# Designing a nanobody against an Enterococcus DUF1801 domain-containing protein

Target, the DUF1801 domain-containing protein: MYLHADNIDEYIELSYDSELLRKVIQIISSCFPKESPRYFDNGRTFSGIAFGKNPIPTADYEEAGLINIASQKSNISIYFYQFVNGENVFDDYVSRFPKSSVGKGCLRIKNVDFLEKHNEALASAIQSLDK

Starting nanobody, numbered sequentially along the chain: QVQLQESGGGLVQAGGSLRLSCAASRSNGTILGMNWYRQPPGMQRELVATISRRGRIFYADSVKGRFTISRDRARNTVYLQMNSLKPEDTGVYYCNAMARWIGDTDFDEYWGQGTQVTVSS

Here is the predicted structure of the unmutated complex.
């Protein structure tokens, strides 16, 4: 789902769940002490909050991060953009989450209760990234 | 489709050891992780240990330092070495695998039938 905003604060306010998104940002920020989260909007198909630098930028995702948080219709999604030998690093962590919450390089978080239950696994996955 | 077969359960005295095995059938999909869960009597199934395709390992806090997960890639088999067993380790232990098939972006989850572990005082 594409959600247009003018800045990170507006994106959070317009999101699926502002409280949830703030908590996700806090968790990821603790693993990126050298940078602030930034708003990324490609103007057409994707917008979100980015951390780090996308190691494989394409035309529409030049300014995406190593990790990207997007507000969807019914969840907050986290996209992992780091690969080792063609395999997404997040694949190491898919077994630590319910099957319905994981996809290819992606974790879907429905609510604060889910986030609290899986906080340690999420933090571990983010800390494993080569920043 | 992946079929999982557990073995190695049984009755053991507290302080004893057991080694569980889980053999996975060969498949044309990619197994991303093989895992051990347990279900204590009257409780929900809980994650015990994981080993990912790239060899990353996780243990639940309740078993860390006592249990060791390992893998024999040639036999498509994972093991759970359980040492210093306590009565609270009693339960049905299940092998679990997460797999992605060629041309599919979703994961499928597979479960073994389970093997009973009973730790007496």
């Amino acid at each position: 789902m594409y959600l247009h905003a003018d800045n990170i604060d507006e994106y959070i306010e317009l999101s699926y769940d502002s409280e949830l998104l703030r908590k996700v940002i806090q968790i990821i920020s603790s693993c990126f002490p050298k940078e602030s989260p930034r708003y990324f909007d490609n103007g057409r198909t994707f917008s979100g909050i980015a951390f780090g630098k996308n190691p494989i930028p394409t035309a529409d995702y030049e300014e995406a991060g190593l990790i990207n948080i997007a507000s969807q219709k019914s969840n907050i999604s986290i996209y992992f953009y780091q690969f080792v030998n063609g395999e997404n690093v997040f694949d190491d962590y898919v077994s630590r989450f319910p099957k319905s919450s994981v996809g290819k390089g992606c974790l879907r978080i429905k609510n604060v209760d889910f986030l609290e239950k899986h906080n340690e696994a999420l933090a571990s996955a983010i800390q494993s990234l080569d920043k | 489709q992946v079929q999982l077969q557990e073995s190695g359960g049984g009755l053991v005295q507290a302080g004893g050891s057991l080694r569980l095995s889980c053999a996975a059938s060969r498949s044309n999909g990619t197994i991303l992780g093989m895992n051990w869960y347990r279900q204590p009597p009257g409780m929900q199934r809980e994650l015990v240990a994981t080993i990912s395709r790239r060899g990353r390992i996780f243990y639940a806090d309740s078993v860390k330092g006592r249990f060791t997960i390992s893998r024999d890639r040639a036999r498509n088999t994972v093991y759970l070495q359980m040492n210093s067993l306590k009565p609270e380790d009693t339960g049905v232990y299940y092998c679990n695998a997460m797999a992605r098939w060629i041309g599919d972006t979703d994961f499928d989850e597979y479960w073994g039938q389970g093997t009973q572990v009973t730790v007496s005082s």

Every structure and outcome here is a computed prediction, with no laboratory measurement behind it.

## The helical contact surface

Q: In round 1, does Ser52→Arg in the binder's CDR2 give a tighter or a looser predicted binder than the starting design?

A: Much looser. Ser52 hydrogen-bonds to and rests against the target's helical Asp92. Arginine might seem a natural partner for an aspartate, but the variant has no reliable pose, perhaps for lack of room. The starting design remains the incumbent, the best so far.

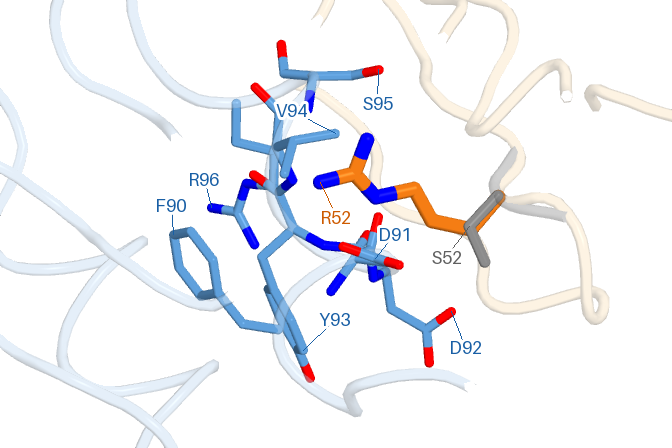
Ser52→Arg laid onto the incumbent's pose near target Asp92, with the old side chain gray, the new one orange and target residues blue. In every panel, a dashed line is a polar contact in that particular model; a bond that most other predictions lack is treated as absent in the text.

Q: If Gly33→Leu is made in CDR1, does predicted binding suffer?

A: Yes, it suffers. Gly33 only grazes target Ser95, whereas leucine packs against Asp92 and Val94. New contacts appear elsewhere, but binder Leu32 loses target Val94 and binder Met98 loses target Lys99. The added bulk may unsettle its neighbors.

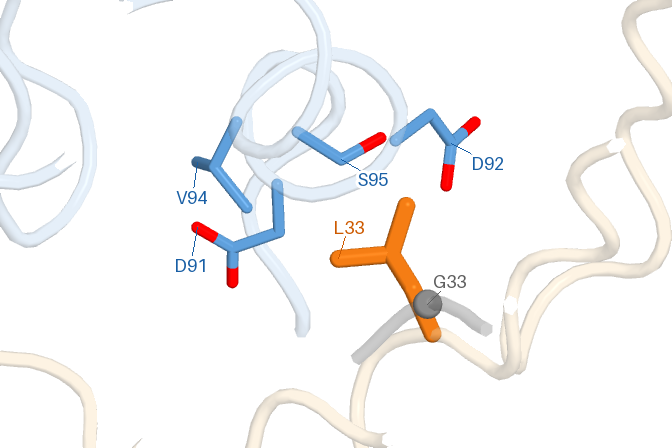
Gly33→Leu with target Asp91, Asp92, Val94 and Ser95.

Q: True or false: the CDR2 variant Phe58→Leu and the incumbent are predicted to bind about equally?

A: False; the variant is predicted to bind far worse. Phe58 lies against target Arg96, and with leucine no dependable pose emerges. A flat aromatic ring probably suits the arginine better than a smaller, branched side chain does.

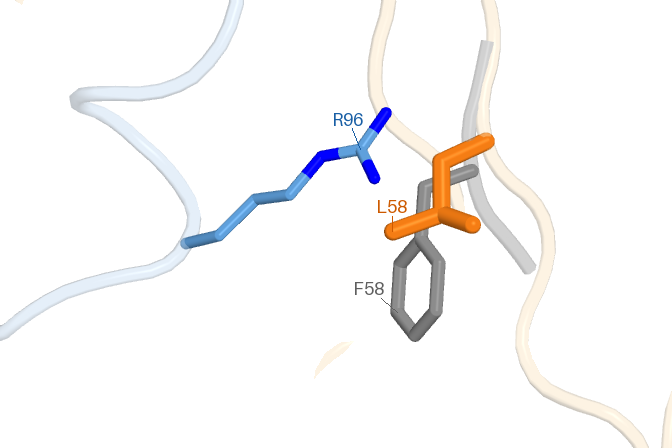
Phe58→Leu with target Arg96.

Q: Up, down or flat: predicted binding after Met98→Arg in CDR3?

A: Up. Methionine only packs against target Lys99. Arginine keeps that contact, adds Ser95 and hydrogen-bonds to the backbone of Val94 and Phe97. Backbone carbonyls are good acceptors for arginine's hydrogens, which may explain the gain. This variant becomes the incumbent.

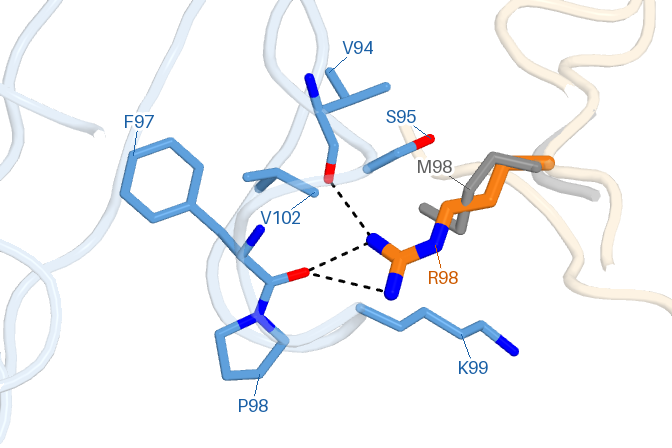
Met98→Arg with target Val94, Ser95, Phe97 and Lys99.

## CDR2 and the target's Asp92

Q: What is the predicted effect of Arg54→Glu on binding?

A: Negative, and strongly so. Binder Arg54 packs against target Val84 and Asp92 and forms a salt bridge with the latter. The variant has no trustworthy pose, plausibly because it sets one acid against another.

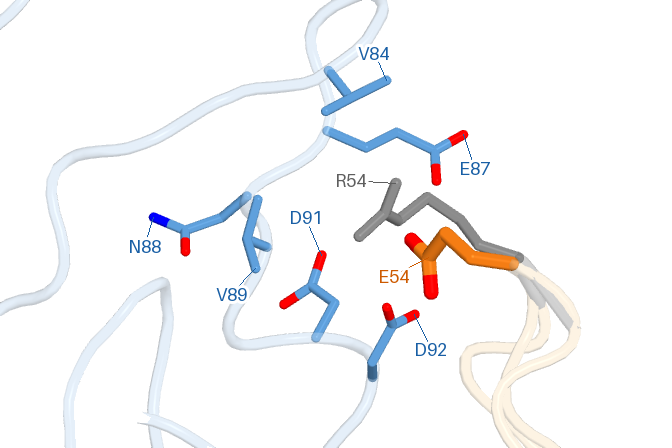
Arg54→Glu laid onto the incumbent's pose near target Val84, Glu87 and Asp92.

Q: With Arg54→Leu, is the binder expected to hold the target more firmly?

A: No, far less firmly. Leucine still touches target Asp92 and hydrogen-bonds to it through its backbone, but the salt bridge and the Val84 contact are gone. Extra CDR3 packing on target Lys99 and Lys104 does not compensate. Since a neutral residue also fares badly, arginine's charge and reach both seem valuable.

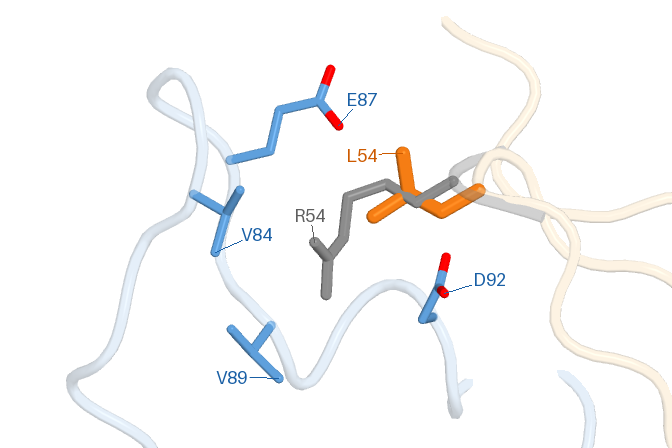
Arg54→Leu with target Val84 and Asp92.

Q: Relative to the incumbent, is the Arg56→Val variant a tighter or a looser predicted binder?

A: Tighter. Binder Arg56 packs against target Asp92 and Tyr93, with a salt bridge to the first and a hydrogen bond to the second. Valine keeps only the packing on Asp92, so the contacts do not explain the gain. Possibly Asp92 is already well served by binder Ser52 and Arg54. Val56 joins Arg98 in the new incumbent.

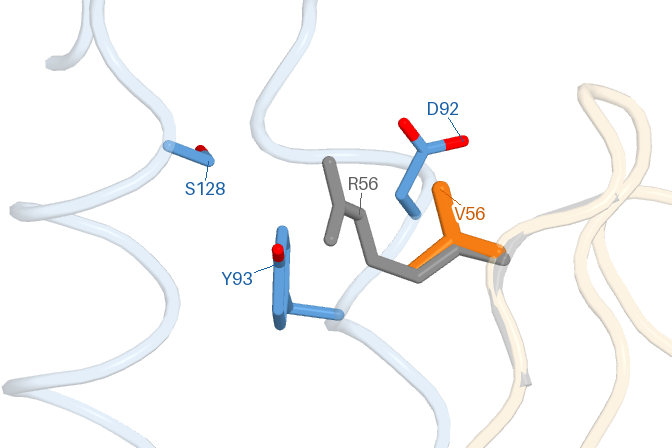
Arg56→Val with target Asp92 and Tyr93.

## The loops around Val94 and Ser95

Q: If Phe107→Ile is made in CDR3, does predicted binding suffer?

A: No, it improves. In the incumbent, Phe107 packs against target Lys99 and Val102. Isoleucine lies against Val94, Val102 and Gly103 instead, and its compact, branched shape may fit this nonpolar patch between helix and loop more closely. Ile107 is carried forward.

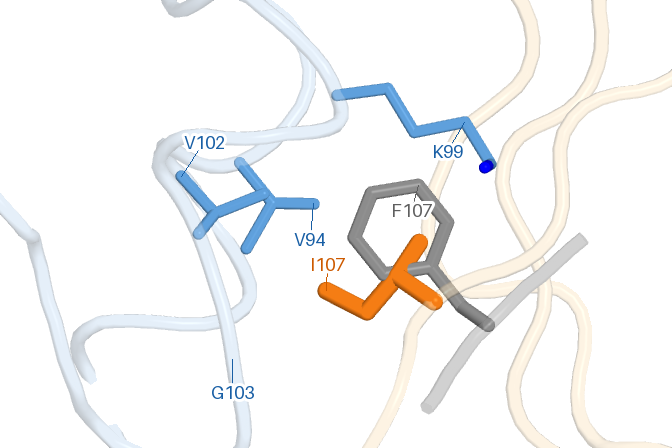
Phe107→Ile with target Val94, Lys99, Val102 and Gly103.

Q: True or false: Ser52→Arg, made in the current incumbent, leaves predicted binding about the same?

A: False; it is far worse. As in round 1, exchanging the serine that hydrogen-bonds to target Asp92 leaves no reliable pose. Arg56 is now gone, so crowding by that arginine is unlikely to be the whole cause.

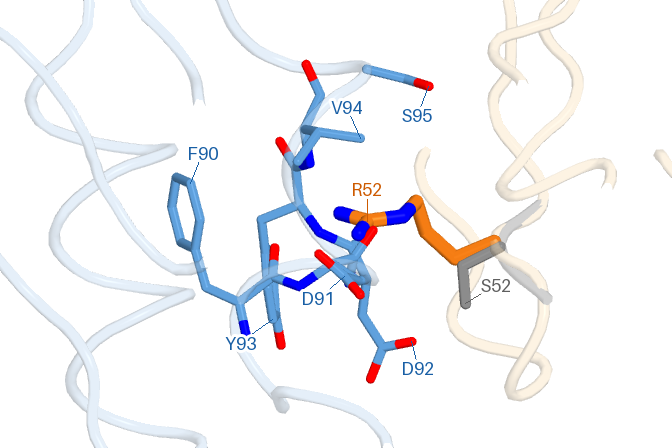
Ser52→Arg laid onto the current incumbent's pose near target Asp92.

Q: Up, down or flat: predicted binding after Glu109→Arg in CDR3?

A: Down. Both side chains pack against target Lys99, but binder Arg98 now leaves that lysine and packs on Val94. Another positive charge near Lys99 is probably unwelcome.

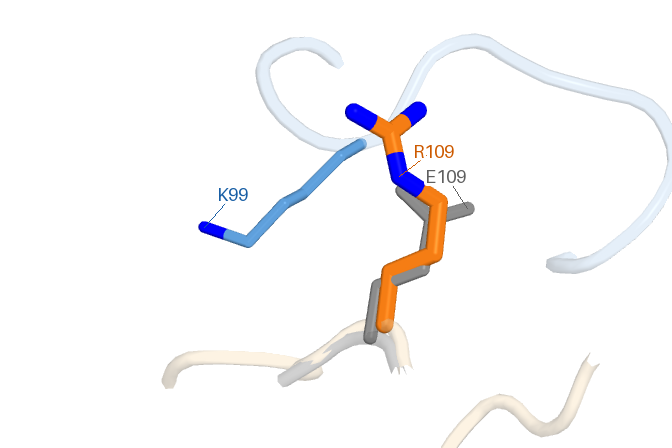
Glu109→Arg with target Lys99.

Q: What is the predicted effect of Gly33→Trp on binding?

A: Negative. Where glycine hardly meets the target, tryptophan packs against Asp91 and Val94 and hydrogen-bonds to the Asp91 backbone. Binder Leu32 loses both of those residues, and Arg98 loses target Ser95. As with leucine, a large side chain here seems to gain contacts at its neighbors' expense.

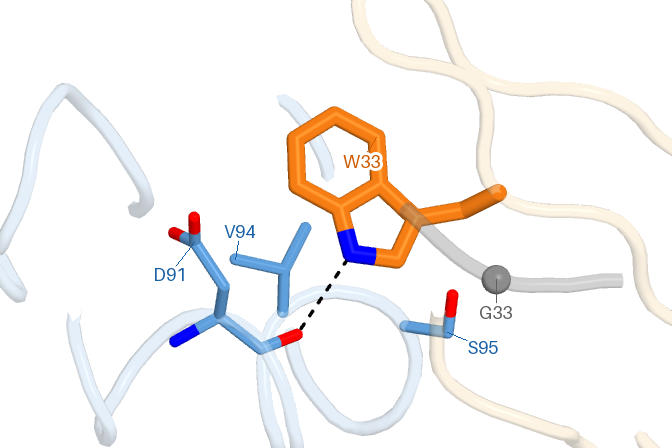
Gly33→Trp with target Asp91, Val94 and Ser95.

Q: With Leu32→Arg in CDR1, is the binder expected to hold the target more firmly?

A: No, about as firmly as before. Leu32 packs against target Asp91 and Val94; arginine gives up Val94 and forms a salt bridge with Asp91. Binder Arg100 loses its own bridge to Asp91, while binder Trp101 gains contacts and Thr105 and Ile107 lose some. This looks like an exchange of partners, and the incumbent keeps Leu32.

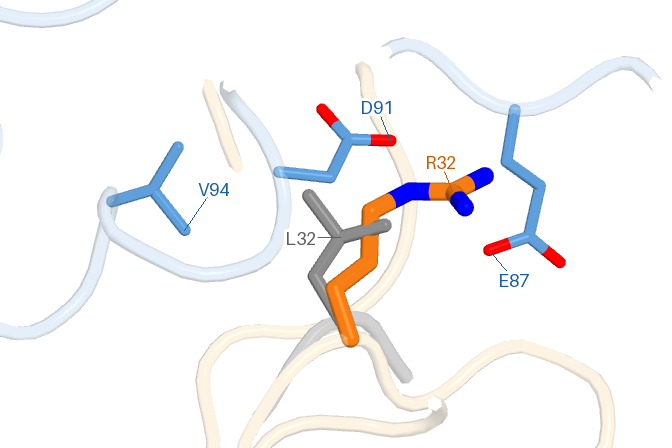
Leu32→Arg with target Asp91 and Val94.

## The target's lysines, Asp92 and Arg108

Q: Relative to the incumbent, is the CDR3 variant Thr105→Leu a tighter or a looser predicted binder?

A: Neither; predicted affinity is about the same. Both residues form a backbone-to-backbone hydrogen bond with target Lys104, which needs no particular side chain. Leucine adds packing on that lysine, while binder Glu109 loses touch with target Lys99. Thr105 stays.

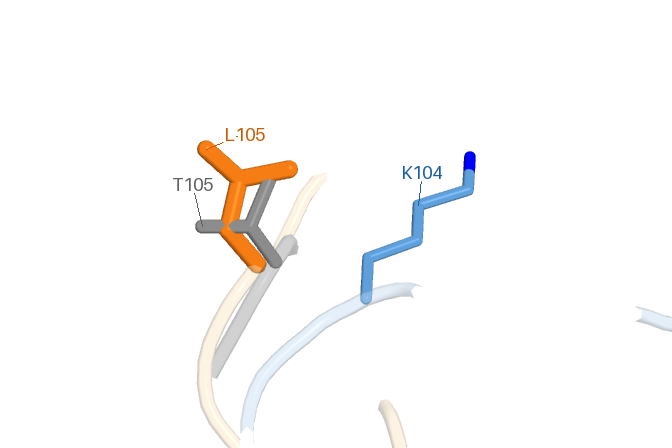
Thr105→Leu with target Lys104.

Q: If Ser52→Lys is made, does predicted binding suffer?

A: Yes, severely. Like arginine, lysine in place of the serine beside target Asp92 yields no dependable pose. Both are long and positive, so size and charge cannot be separated, though a tight space is a reasonable guess.

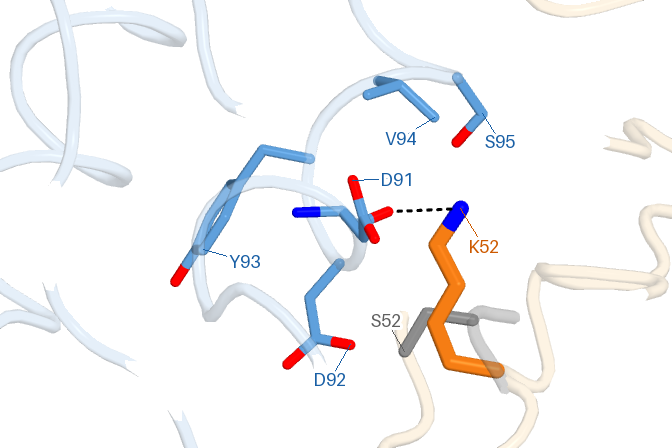
Ser52→Lys with target Asp92 and its neighbors.

Q: True or false: the Glu109→Asp variant and the incumbent are predicted to bind about equally?

A: True, about equally. Glutamate packs against target Lys99, and the shorter aspartate scarcely reaches it. Taken with Glu109→Arg, this suggests that charge matters more here than packing. Glu109 stays.

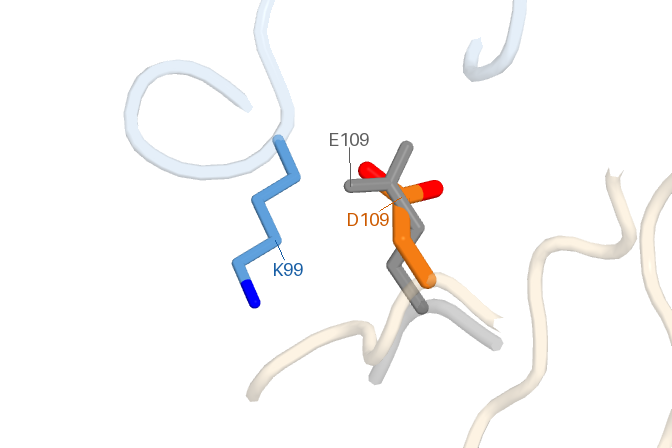
Glu109→Asp with target Lys99.

Q: Up, down or flat: predicted binding after Asp108→Phe in CDR3?

A: Flat. Binder Asp108 only brushes target Lys99, and phenylalanine makes no lasting contact, so there seems little to gain or lose. The replacement is not kept.

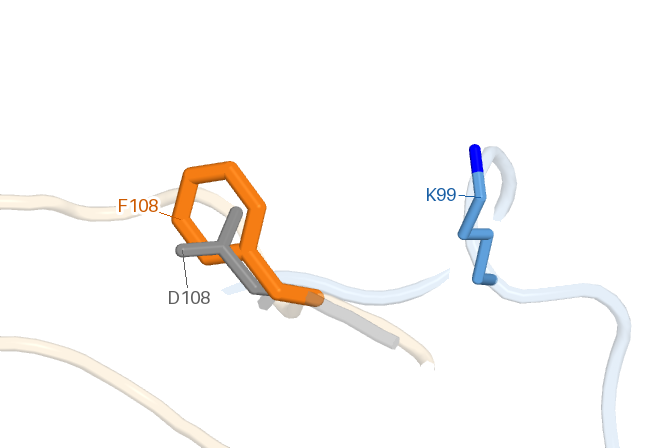
Asp108→Phe with target Lys99.

Q: What is the predicted effect of Asp106→Tyr in CDR3?

A: Neutral. Binder Asp106 makes only a glancing contact with Arg108 on a target strand, and tyrosine finds no consistent partner. This position appears peripheral too, and the incumbent stands.

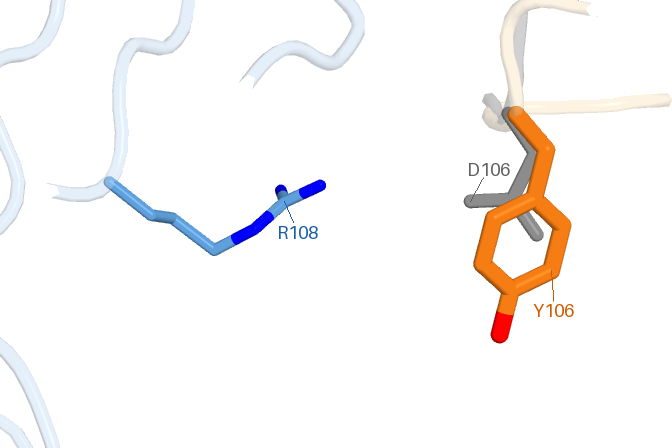
Asp106→Tyr with target Arg108.

## What this target wants from a binder

The best design carries Arg56→Val + Met98→Arg + Phe107→Ile. It is predicted to bind far better than the starting nanobody, with a confidently modelled interface.

Final sequence: QVQLQESGGGLVQAGGSLRLSCAASRSNGTILGMNWYRQPPGMQRELVATISRRGVIFYADSVKGRFTISRDRARNTVYLQMNSLKPEDTGVYYCNARARWIGDTDIDEYWGQGTQVTVSS

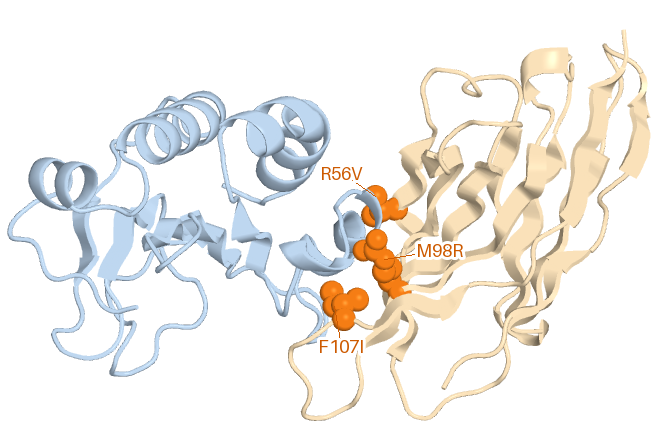
The whole final complex, with the target pale blue, the binder pale orange and the side chains that differ from the start shown as orange spheres.

The predictions favor a binder built around the target's helical stretch from Asp91 to Arg96 and the loop that follows. In CDR2, they favor a small hydrogen-bonding serine at 52 and an arginine at 54, both engaging target Asp92, a compact valine at 56, and an aromatic ring at 58 against target Arg96. In CDR3, they favor arginine at 98 to reach the target backbone at Val94 and Phe97, and a branched nonpolar residue at 107 for target Val94, Val102 and Gly103.

Binder Asn35 and Thr50 meet target Ser95, and binder Arg53 and Arg100 pair with target Glu87 and Asp91, but no round tests these positions. Binder positions 32, 105, 106 and 108 tolerate the replacements tried, and 109 accepts either acid.

The predictions argue against long basic side chains at 52, bulk at 33, giving up Arg54 or Phe58, and a positive charge at 109. A new contact deserves attention only alongside what it costs its neighbors.